# Editing a nanobody against a substrate-binding domain

The starting design is a 121-residue nanobody that lies across two surface loops of its target, a transporter substrate-binding domain-containing protein from Enterobacterales.

Target sequence: LSNPVYLDQLAVASIEGYDTLDQLKGKKVGTVEGYAWVTQMENELEGSTTYPSSLNLAQDIQSKRIDAGLEGYGAAVVLNKNSNVKVRLLKADPR

Starting nanobody: QVQLVESGGGLVQAGGSLRLSCAASGFTLSRYLTRWYRQAPGKEREWVAAIYGRTGSTYYADSVKGRFTISRDNAKNTVYLQMNSLKPEDTAVYYCNVLEKEGRRIPNEYWGQGTQVTVSA

Backbone model:
């Protein structure tokens, strides 16, 4: 299935509560391998990291090894509940 | 044999200026994300500024915007942090950080030793 990437359902998980791409610039950001947005994020966010699972990503955010993670909202909420990590939908570009 | 060496720290009066340097050996800084962090006593380390390797775009923490400037001299393989209008709350050890992603999924992360900046009232 070659569907386009839909970034408006993508979430940012971070202790700081980031929710825009601009806030992530210059930060250490990760995502989960295999998603369609990985290439776009690597182009927009230099030095970004991929993880084999949402659990691995959540663990590194919670331990402060990285500044933020990009992934699906539902997984982020579940895996970061009972932690100081905030989950926010990534604000979409108006266009 | 990658090495990052910070220099330029010191004691300065409030309102003064310092320029920090982060000299790299063992790799080419202009290809990678370079960041400055700082850590004040009893506080967690804080991101201060970044310069992207590919684009050269610069980004700053709100607390330093308009006062600090990150720049790069590719011929010297060195990144600078020009700090103007220094305040006592800028007192910290400043660290240079590089993320080297040479085709790797997980980039190598390098830190310098840190350089002390002390701003007196």
């Amino acid at each position: 299935l070659s569907n386009p990437v839909y970034l408006d359902q993508l979430a940012v998980a971070s202790i700081e509560g980031y929710d825009t791409l601009d806030q992530l610039k210059g930060k250490k950001v990760g995502t989960v391998e295999g998603y369609a947005w990985v290439t776009q994020m690597e182009n927009e966010l230099e030095g970004s990291t991929t993880y084999p699972s949402s659990l691995n990503l959540a663990q590194d955010i919670q331990s402060k090894r990285i500044d933020a993670g990009l992934e699906g909202y539902g997984a982020a909420v579940v895996l970061n509940k009972n932690s100081n990590v905030k989950v926010r939908l990534l604000k979409a570009d108006p266009r | 044999q990658v090495q990052l060496v910070e220099s330029g720290g010191g004691l300065v009066q409030a309102g003064g200026s310092l320029r920090l340097s982060c000299a790299a050996s063992g790799f080419t800084l202009s290809r990678y994300l370079t960041r400055w962090y700082r850590q004040a006593p009893g506080k967690e380390r804080e991101w201060v500024a970044a310069i992207y390797g590919r684009t050269g775009s610069t980004y700053y923490a709100d607390s330093v915007k308009g006062r600090f400037t990150i720049s790069r001299d590719n011929a010297k393989n060195t990144v600078y942090l020009q700090m103007n209008s220094l305040k006592p709350e800028d007192t910290a050890v400043y660290y240079c950080n590089v993320l080297e992603k040479e085709g790797r999924r997980i980039p190598n992360e390098y830190w310098g030793q840190g350089t002390q900046v002390t701003v007196s009232a």

Numbering runs sequentially along each chain, without an antibody scheme. The binder's CDR1, CDR2 and nearby framework cover the target's Lys25 to Lys28 and Glu46, while CDR3 reaches along the target's Gly47 to Thr50. Each edit's effect is inferred from a modelled interface, so structures and outcomes alike are computed, not measured.

## The CDRs along the target's Glu46 loop

Relative to the starting design, would p.Lys101Asn be expected to raise or lower binding?

Prediction: Lower it sharply, most likely. In CDR3, Lys101 forms a salt bridge with the target's Glu42, rests on Gly47 and hydrogen-bonds to the Ser48 backbone. With asparagine, the model cannot place the binder reliably. The shorter, neutral side chain presumably gives up a charge pairing that this design relies on.

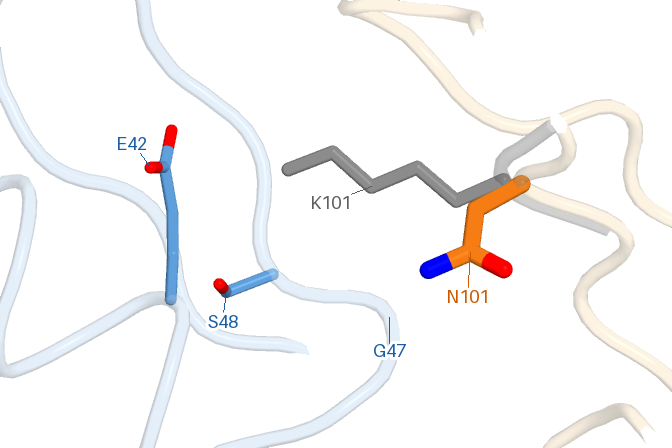
The p.Lys101Asn edit beside the target's Glu42, Gly47 and Ser48, with the old side chain gray, the new one orange and target residues blue. Each close-up shows one of several predicted models, with close polar atoms joined by dashes; the description keeps to bonds found in a majority of the models.

Does p.Gly53Ala improve, impair or maintain predicted binding?

Prediction: Likely maintains. This CDR2 position hydrogen-bonds to the target's Glu46 through its backbone, which alanine does just as glycine does. The starting design remains the current lead.

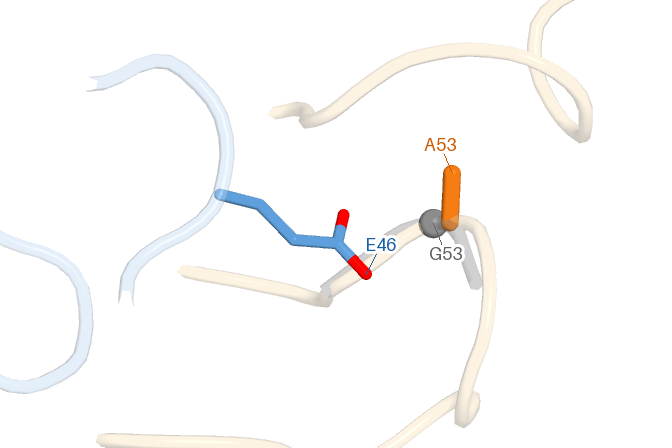
The p.Gly53Ala edit beside the target's Glu46.

Up, down or flat: how does p.Leu33Pro affect modelled binding?

Prediction: Up. Leu33 in CDR1 leans on the target's Glu46, whereas proline touches both Glu46 and Gly47. The binder's Arg35 also gains hydrogen bonds to the backbone of the target's Gly26 and Lys27, and no longer sits charge to charge with Lys28. The compact ring may let this face settle more closely. This candidate becomes the current lead.

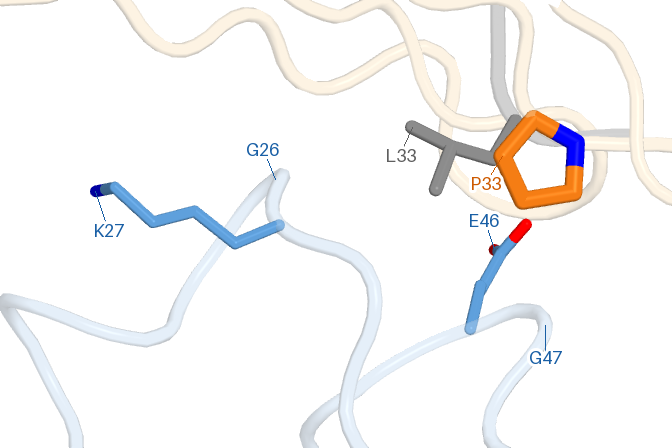
The p.Leu33Pro edit with the target's Gly26, Lys27, Glu46 and Gly47.

## Around the target's Lys28 and Glu46

Would p.Arg35Glu be expected to strengthen or weaken binding against the current lead?

Prediction: Weaken it greatly. Arg35 in CDR1 hydrogen-bonds to the backbone of the target's Gly26, Lys27 and Glu46 and lies against Lys28. The glutamate candidate has no dependable placement. An acid might seem suited to the nearby lysines, but it cannot donate hydrogen bonds to backbone carbonyls, which is probably the job here.

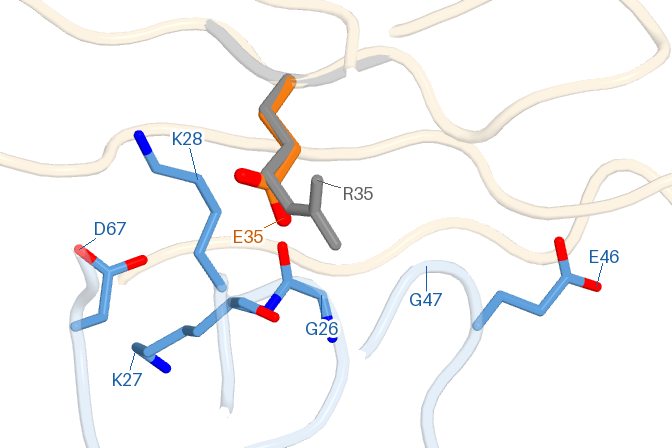
The p.Arg35Glu candidate laid onto the earlier pose, with the target's Gly26, Lys27, Lys28 and Glu46.

Is p.Arg35Lys estimated to improve, impair or maintain binding?

Prediction: Likely impairs it severely. Lysine keeps the positive charge, yet again no convincing complex emerges. This suggests that arginine's broad guanidinium group, able to bond to several target backbone oxygens at once, matters beyond its charge.

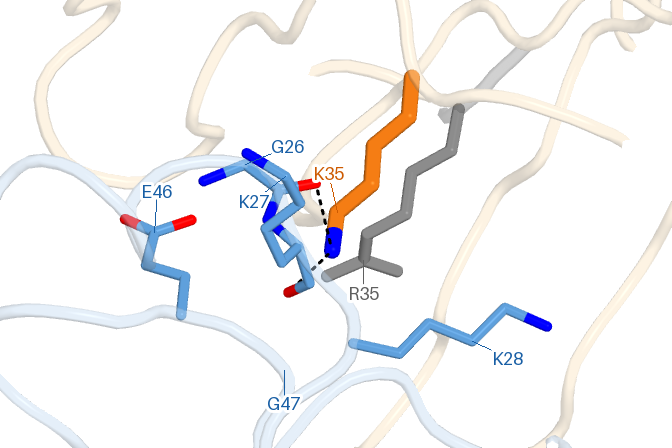
The p.Arg35Lys edit with the target's Gly26, Lys27, Lys28 and Glu46.

Does p.Thr55Glu send predicted binding up, down or neither?

Prediction: Far down. The backbone of Thr55 in CDR2 hydrogen-bonds to the target's Glu46, and with glutamate the binder's position becomes uncertain. Repulsion between the neighboring acids is a plausible cause.

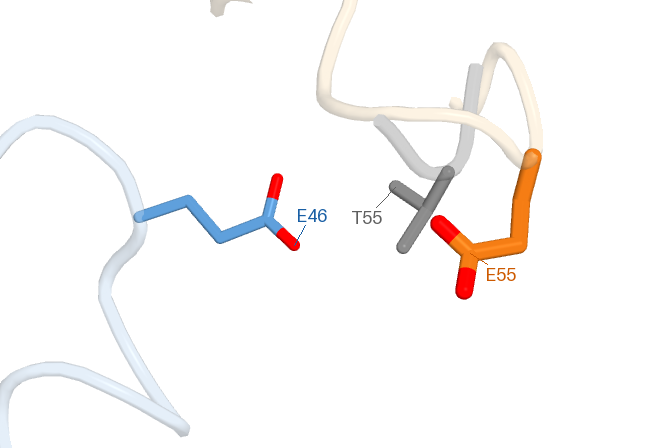
The p.Thr55Glu edit beside the target's Glu46.

Would p.Leu99Phe be expected to raise or lower binding?

Prediction: Neither; it likely stays about the same. Leu99 in CDR3 rests on the target's Lys28, and phenylalanine keeps that contact while reaching Ile66. The binder's Pro107 gains a backbone hydrogen bond to the target's Arg65, but Arg35 stops pressing against the target's Lys27. The ring seems to fit without net benefit, and leucine stays.

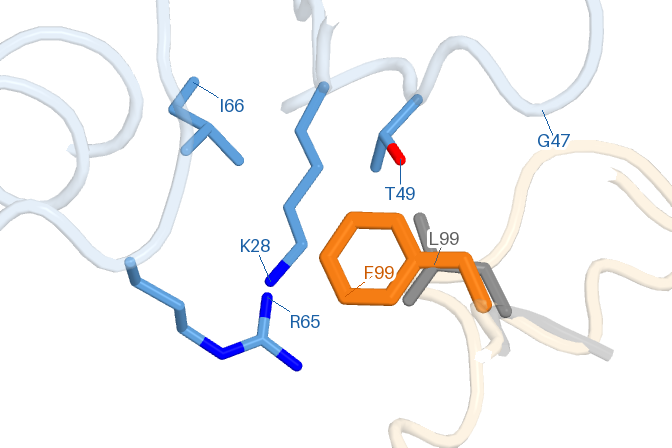
The p.Leu99Phe edit with the target's Lys28, Arg65 and Ile66.

## CDR2 and the target's Gly26 loop

Does p.Tyr52Arg improve, impair or maintain modelled binding?

Prediction: Likely impairs it heavily. Tyr52 in CDR2 spans both target loops, hydrogen-bonding to the Gly26 backbone and lying against Gly26, Leu45 and Glu46. Arginine yields no trustworthy arrangement. Although it could pair with an acid, its flexible chain is probably a poor substitute for the flat ring.

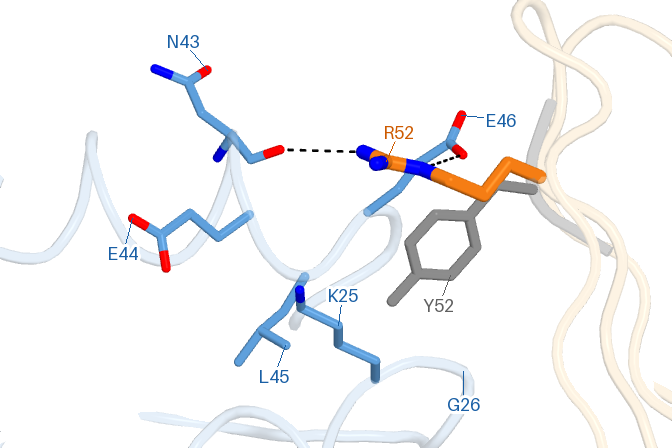
The p.Tyr52Arg edit with the target's Gly26, Leu45 and Glu46.

Up, down or flat: what is predicted for p.Gly53Ala with Pro33 in place?

Prediction: Up. The backbone hydrogen bond to the target's Glu46 persists, and the binder's framework Arg45 gains one to the backbone of the target's Lys64. Local contacts do not explain the gain, though alanine may steady the loop in this setting. The current lead now carries Pro33 and Ala53.

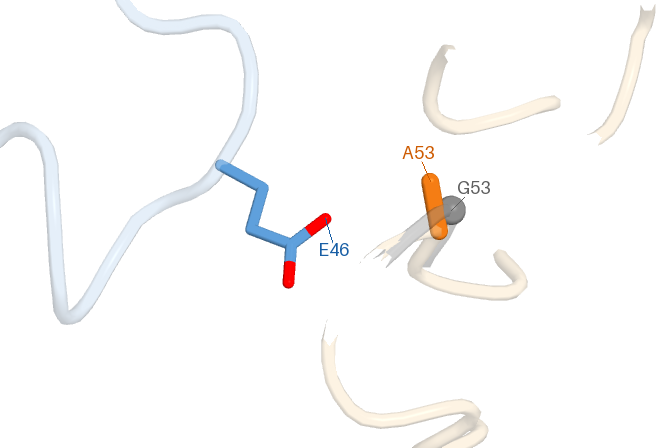
The p.Gly53Ala edit next to the target's Glu46.

Compared with the current lead, should p.Tyr52Gly raise or lower predicted binding?

Prediction: Lower it, most likely. Glycine gives up the ring's contacts with the target's Gly26 and Leu45 and only grazes Glu46. The binder's Thr55 also loses its backbone bond to that glutamate. New salt bridges, from binder Arg105 to target Glu33 and binder Glu109 to target Arg65, may soften the loss.

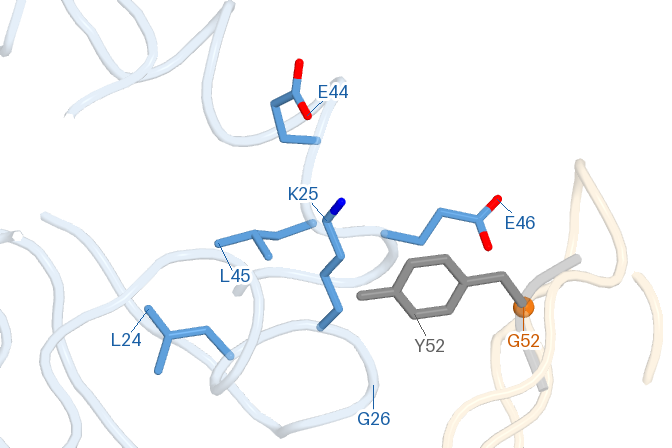
The p.Tyr52Gly edit with the target's Gly26, Leu45 and Glu46.

With Ala53 present, is p.Arg35Glu estimated to improve, impair or maintain binding?

Prediction: Likely impairs it greatly. Arg35 still bonds to the backbone of the target's Gly26, Lys27 and Glu46, and glutamate again leaves the complex ill-defined. The need for a hydrogen-bond donor appears unchanged.

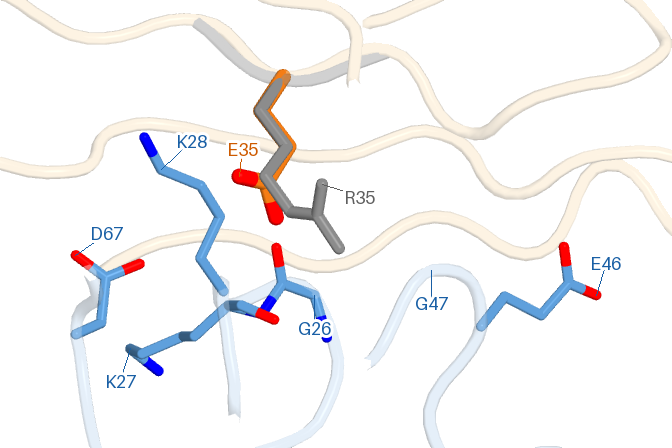
The p.Arg35Glu candidate laid onto the earlier pose, near the target's Gly26, Lys27, Lys28 and Glu46.

Which way does p.Ala53Leu move modelled binding: up, down or flat?

Prediction: Steeply down. Leucine keeps this position's backbone hydrogen bond to the target's Glu46, but the binder's Thr55 loses its own. Since glycine and alanine are both accommodated, the extra bulk probably disturbs the way CDR2 cups the glutamate.

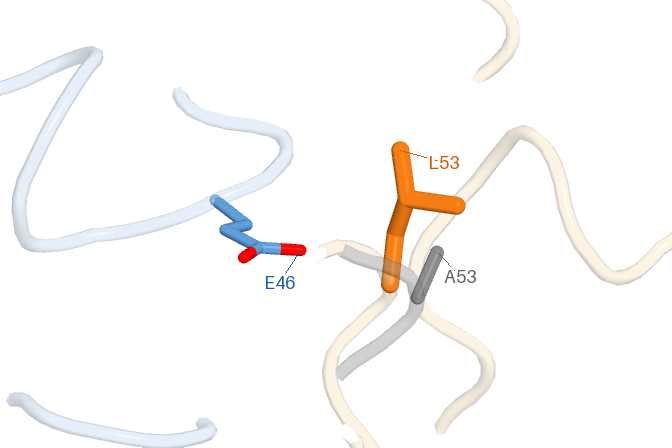
The p.Ala53Leu edit beside the target's Glu46.

Would p.Tyr52Thr be expected to strengthen or weaken binding?

Prediction: Weaken it considerably. Threonine touches the target's Glu46 but loses Gly26 and Leu45. The binder's Thr55 and Arg45 also lose their hydrogen bonds to the target's Glu46 and Lys64, respectively. A hydroxyl on so short a side chain apparently cannot replace tyrosine's reach.

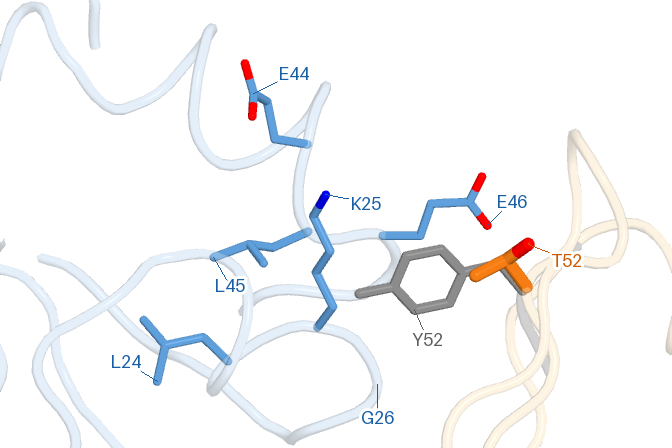
The p.Tyr52Thr edit with the target's Gly26, Leu45 and Glu46.

## CDR3 and the flanks of CDR2

Does p.Glu109Met improve, impair or maintain predicted binding?

Prediction: Likely impairs it severely. Glu109 in CDR3 forms a salt bridge with the target's Lys28, and the methionine candidate finds no reliable fit. Removing an acid beside this positively charged patch is a likely cause.

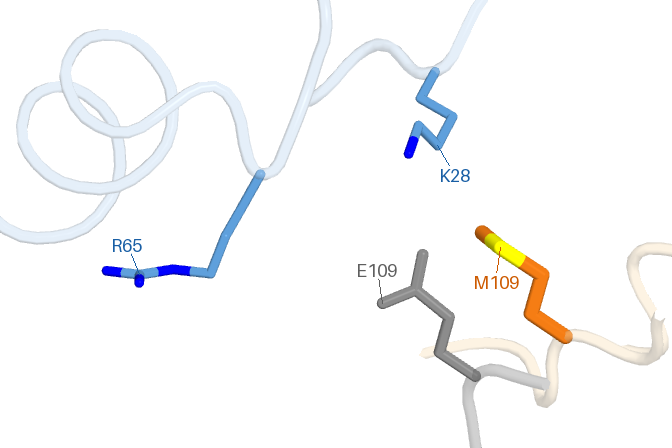
The p.Glu109Met edit with the target's Lys28 and Arg65.

Up, down or flat: how does p.Pro107Ile affect computed binding?

Prediction: Up. Pro107 in CDR3 rests on the target's Thr49, while isoleucine makes no lasting target contact. The gains lie elsewhere: binder Arg104 pairs backbone to backbone with target Thr50, binder Lys101 meets target Thr49, and binder Asn97 hydrogen-bonds to target Lys28. Removing proline's constraint may let CDR3 align with the target's strand. Ile107 joins Pro33 and Ala53 in the current lead.

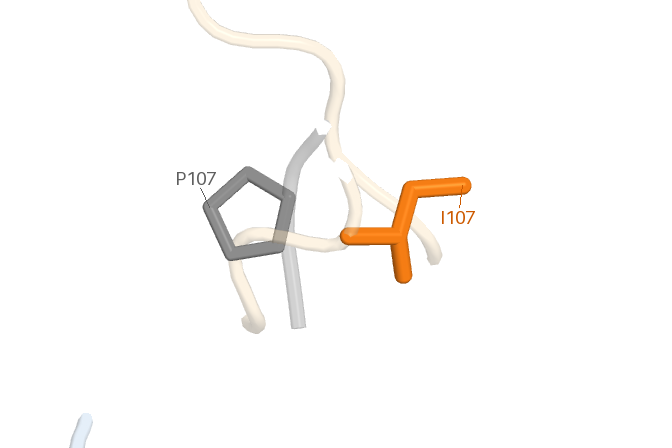
The p.Pro107Ile edit, with the old binder laid onto the new pose and no target residue close enough to draw.

Relative to the current lead, would p.Tyr52Ile be expected to raise or lower binding?

Prediction: Lower it sharply. Isoleucine keeps only the contact with the target's Glu46, and the binder's Pro33 comes away from the target's Glu46 and Gly47. Binder Lys101 gains a hydrogen bond to the target's Gly47 backbone, apparently too little to compensate. Hydrophobicity alone seems insufficient without tyrosine's length and hydroxyl.

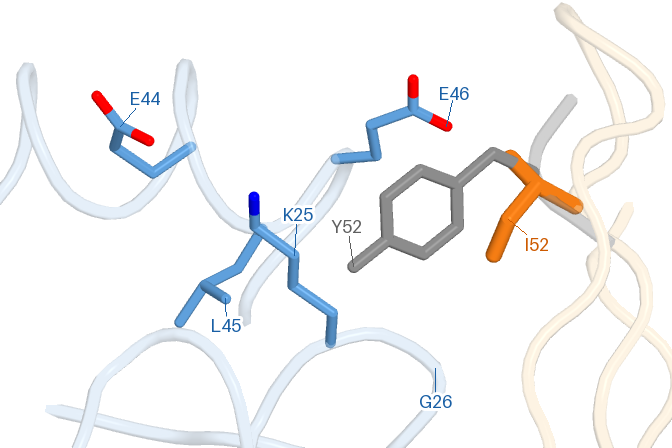
The p.Tyr52Ile edit with the target's Gly26, Leu45 and Glu46.

With Ile107 present, is p.Lys101Asn estimated to improve, impair or maintain binding?

Prediction: Likely maintains. Asparagine loses contact with the target's Gly47 but still touches Thr49 and bonds to the Ser48 backbone. In the current lead, the binder's Arg104 supplies the salt bridge to the target's Glu42, which may explain why an edit so costly earlier is now tolerated. Lysine stays.

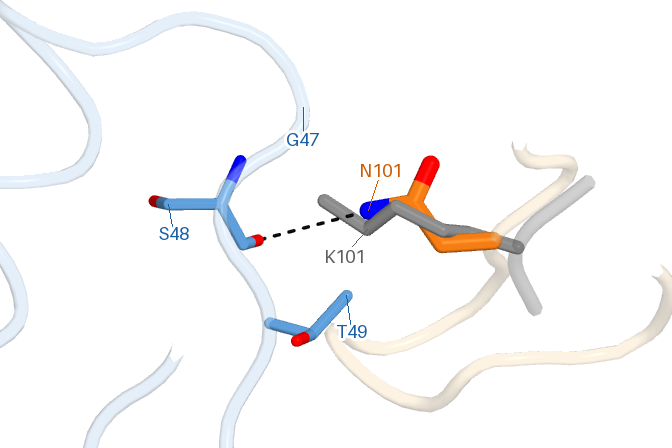
The p.Lys101Asn edit with the target's Gly47, Ser48 and Thr49.

Is predicted binding up, down or flat with p.Asn108Gly?

Prediction: Flat. Neither residue at this CDR3 position keeps steady contact with the target. The binder's Glu109 does lose its salt bridge to the target's Lys28, so that pairing alone may not explain the cost of p.Glu109Met. The edit is not carried forward.

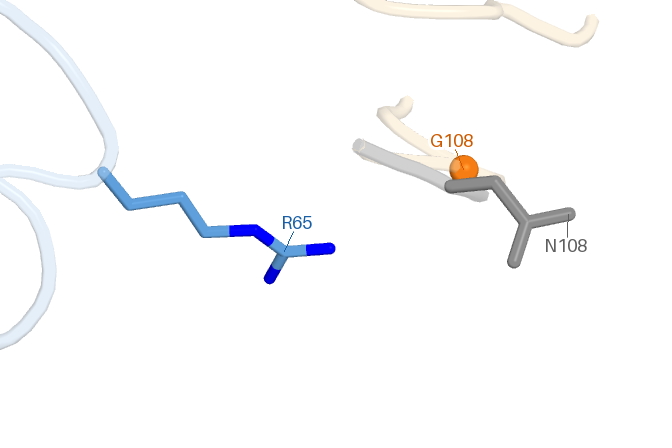
The p.Asn108Gly edit near the target's Arg65.

Would p.Tyr59Asn be expected to raise or lower binding?

Prediction: Lower it greatly. Tyr59 in CDR2 covers the target's Lys25 and Gly26, while asparagine reaches only Lys25, and the binder shifts. Its Arg35 gains a salt bridge with the target's Glu46 but loses its hydrogen bond to the Lys27 backbone, and its Pro33 leaves the target's Gly47. The ring probably helps hold the nanobody in register.

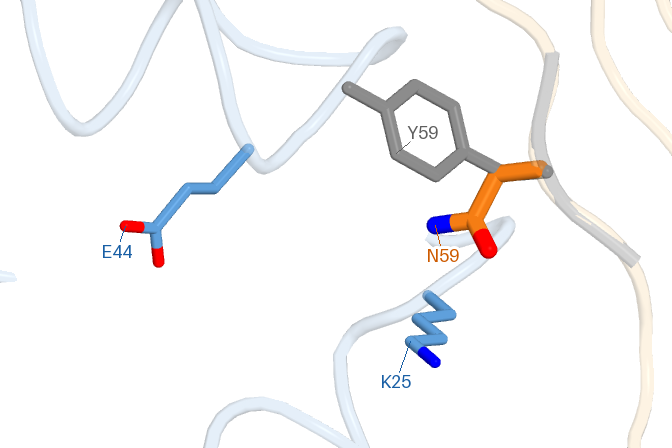
The p.Tyr59Asn edit, with the old binder laid onto the new pose, near the target's Lys25 and Glu44.

## What this target wants from a binder

The best design carries p.Leu33Pro+p.Gly53Ala+p.Pro107Ile. Its predicted binding is far better than that of the starting design, and its interface is modelled with confidence.

Final nanobody: QVQLVESGGGLVQAGGSLRLSCAASGFTLSRYPTRWYRQAPGKEREWVAAIYARTGSTYYADSVKGRFTISRDNAKNTVYLQMNSLKPEDTAVYYCNVLEKEGRRIINEYWGQGTQVTVSA

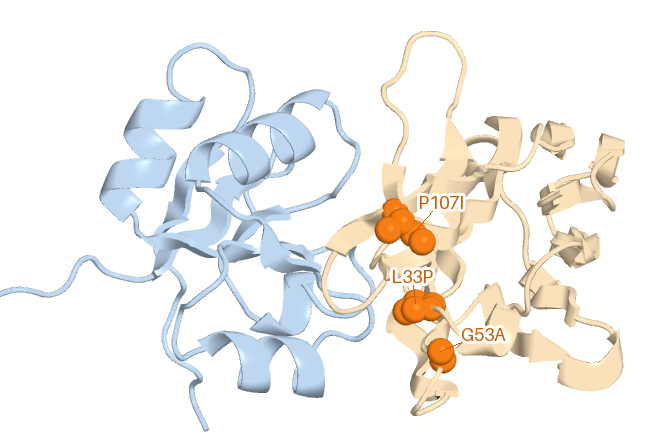
The final complex, with the target pale blue, the binder pale orange and the side chains that differ from the start as orange spheres.

The predictions favor a binder that grips the exposed backbone of the target's Gly26, Lys27 and Glu46. On the binder, that means arginine at 35 as a hydrogen-bond donor, tyrosine at 52 to span both loops and tyrosine at 59 to cover the target's Lys25 and Gly26. They also favor compact residues around the target's Glu46: proline at 33, alanine at 53 and threonine at 55.

In CDR3, they favor an acid at 109 near the target's Lys28, a basic side chain within reach of the target's Glu42, and isoleucine over proline at 107, seemingly for loop shape. Positions 99 and 108 tolerate the edits tried, while 101 does so only in the later design.

The predictions disfavor bulk at 53, an acid at 55, and every replacement tried for the binder's Arg35, Tyr52, Tyr59 and Glu109, even lysine for arginine.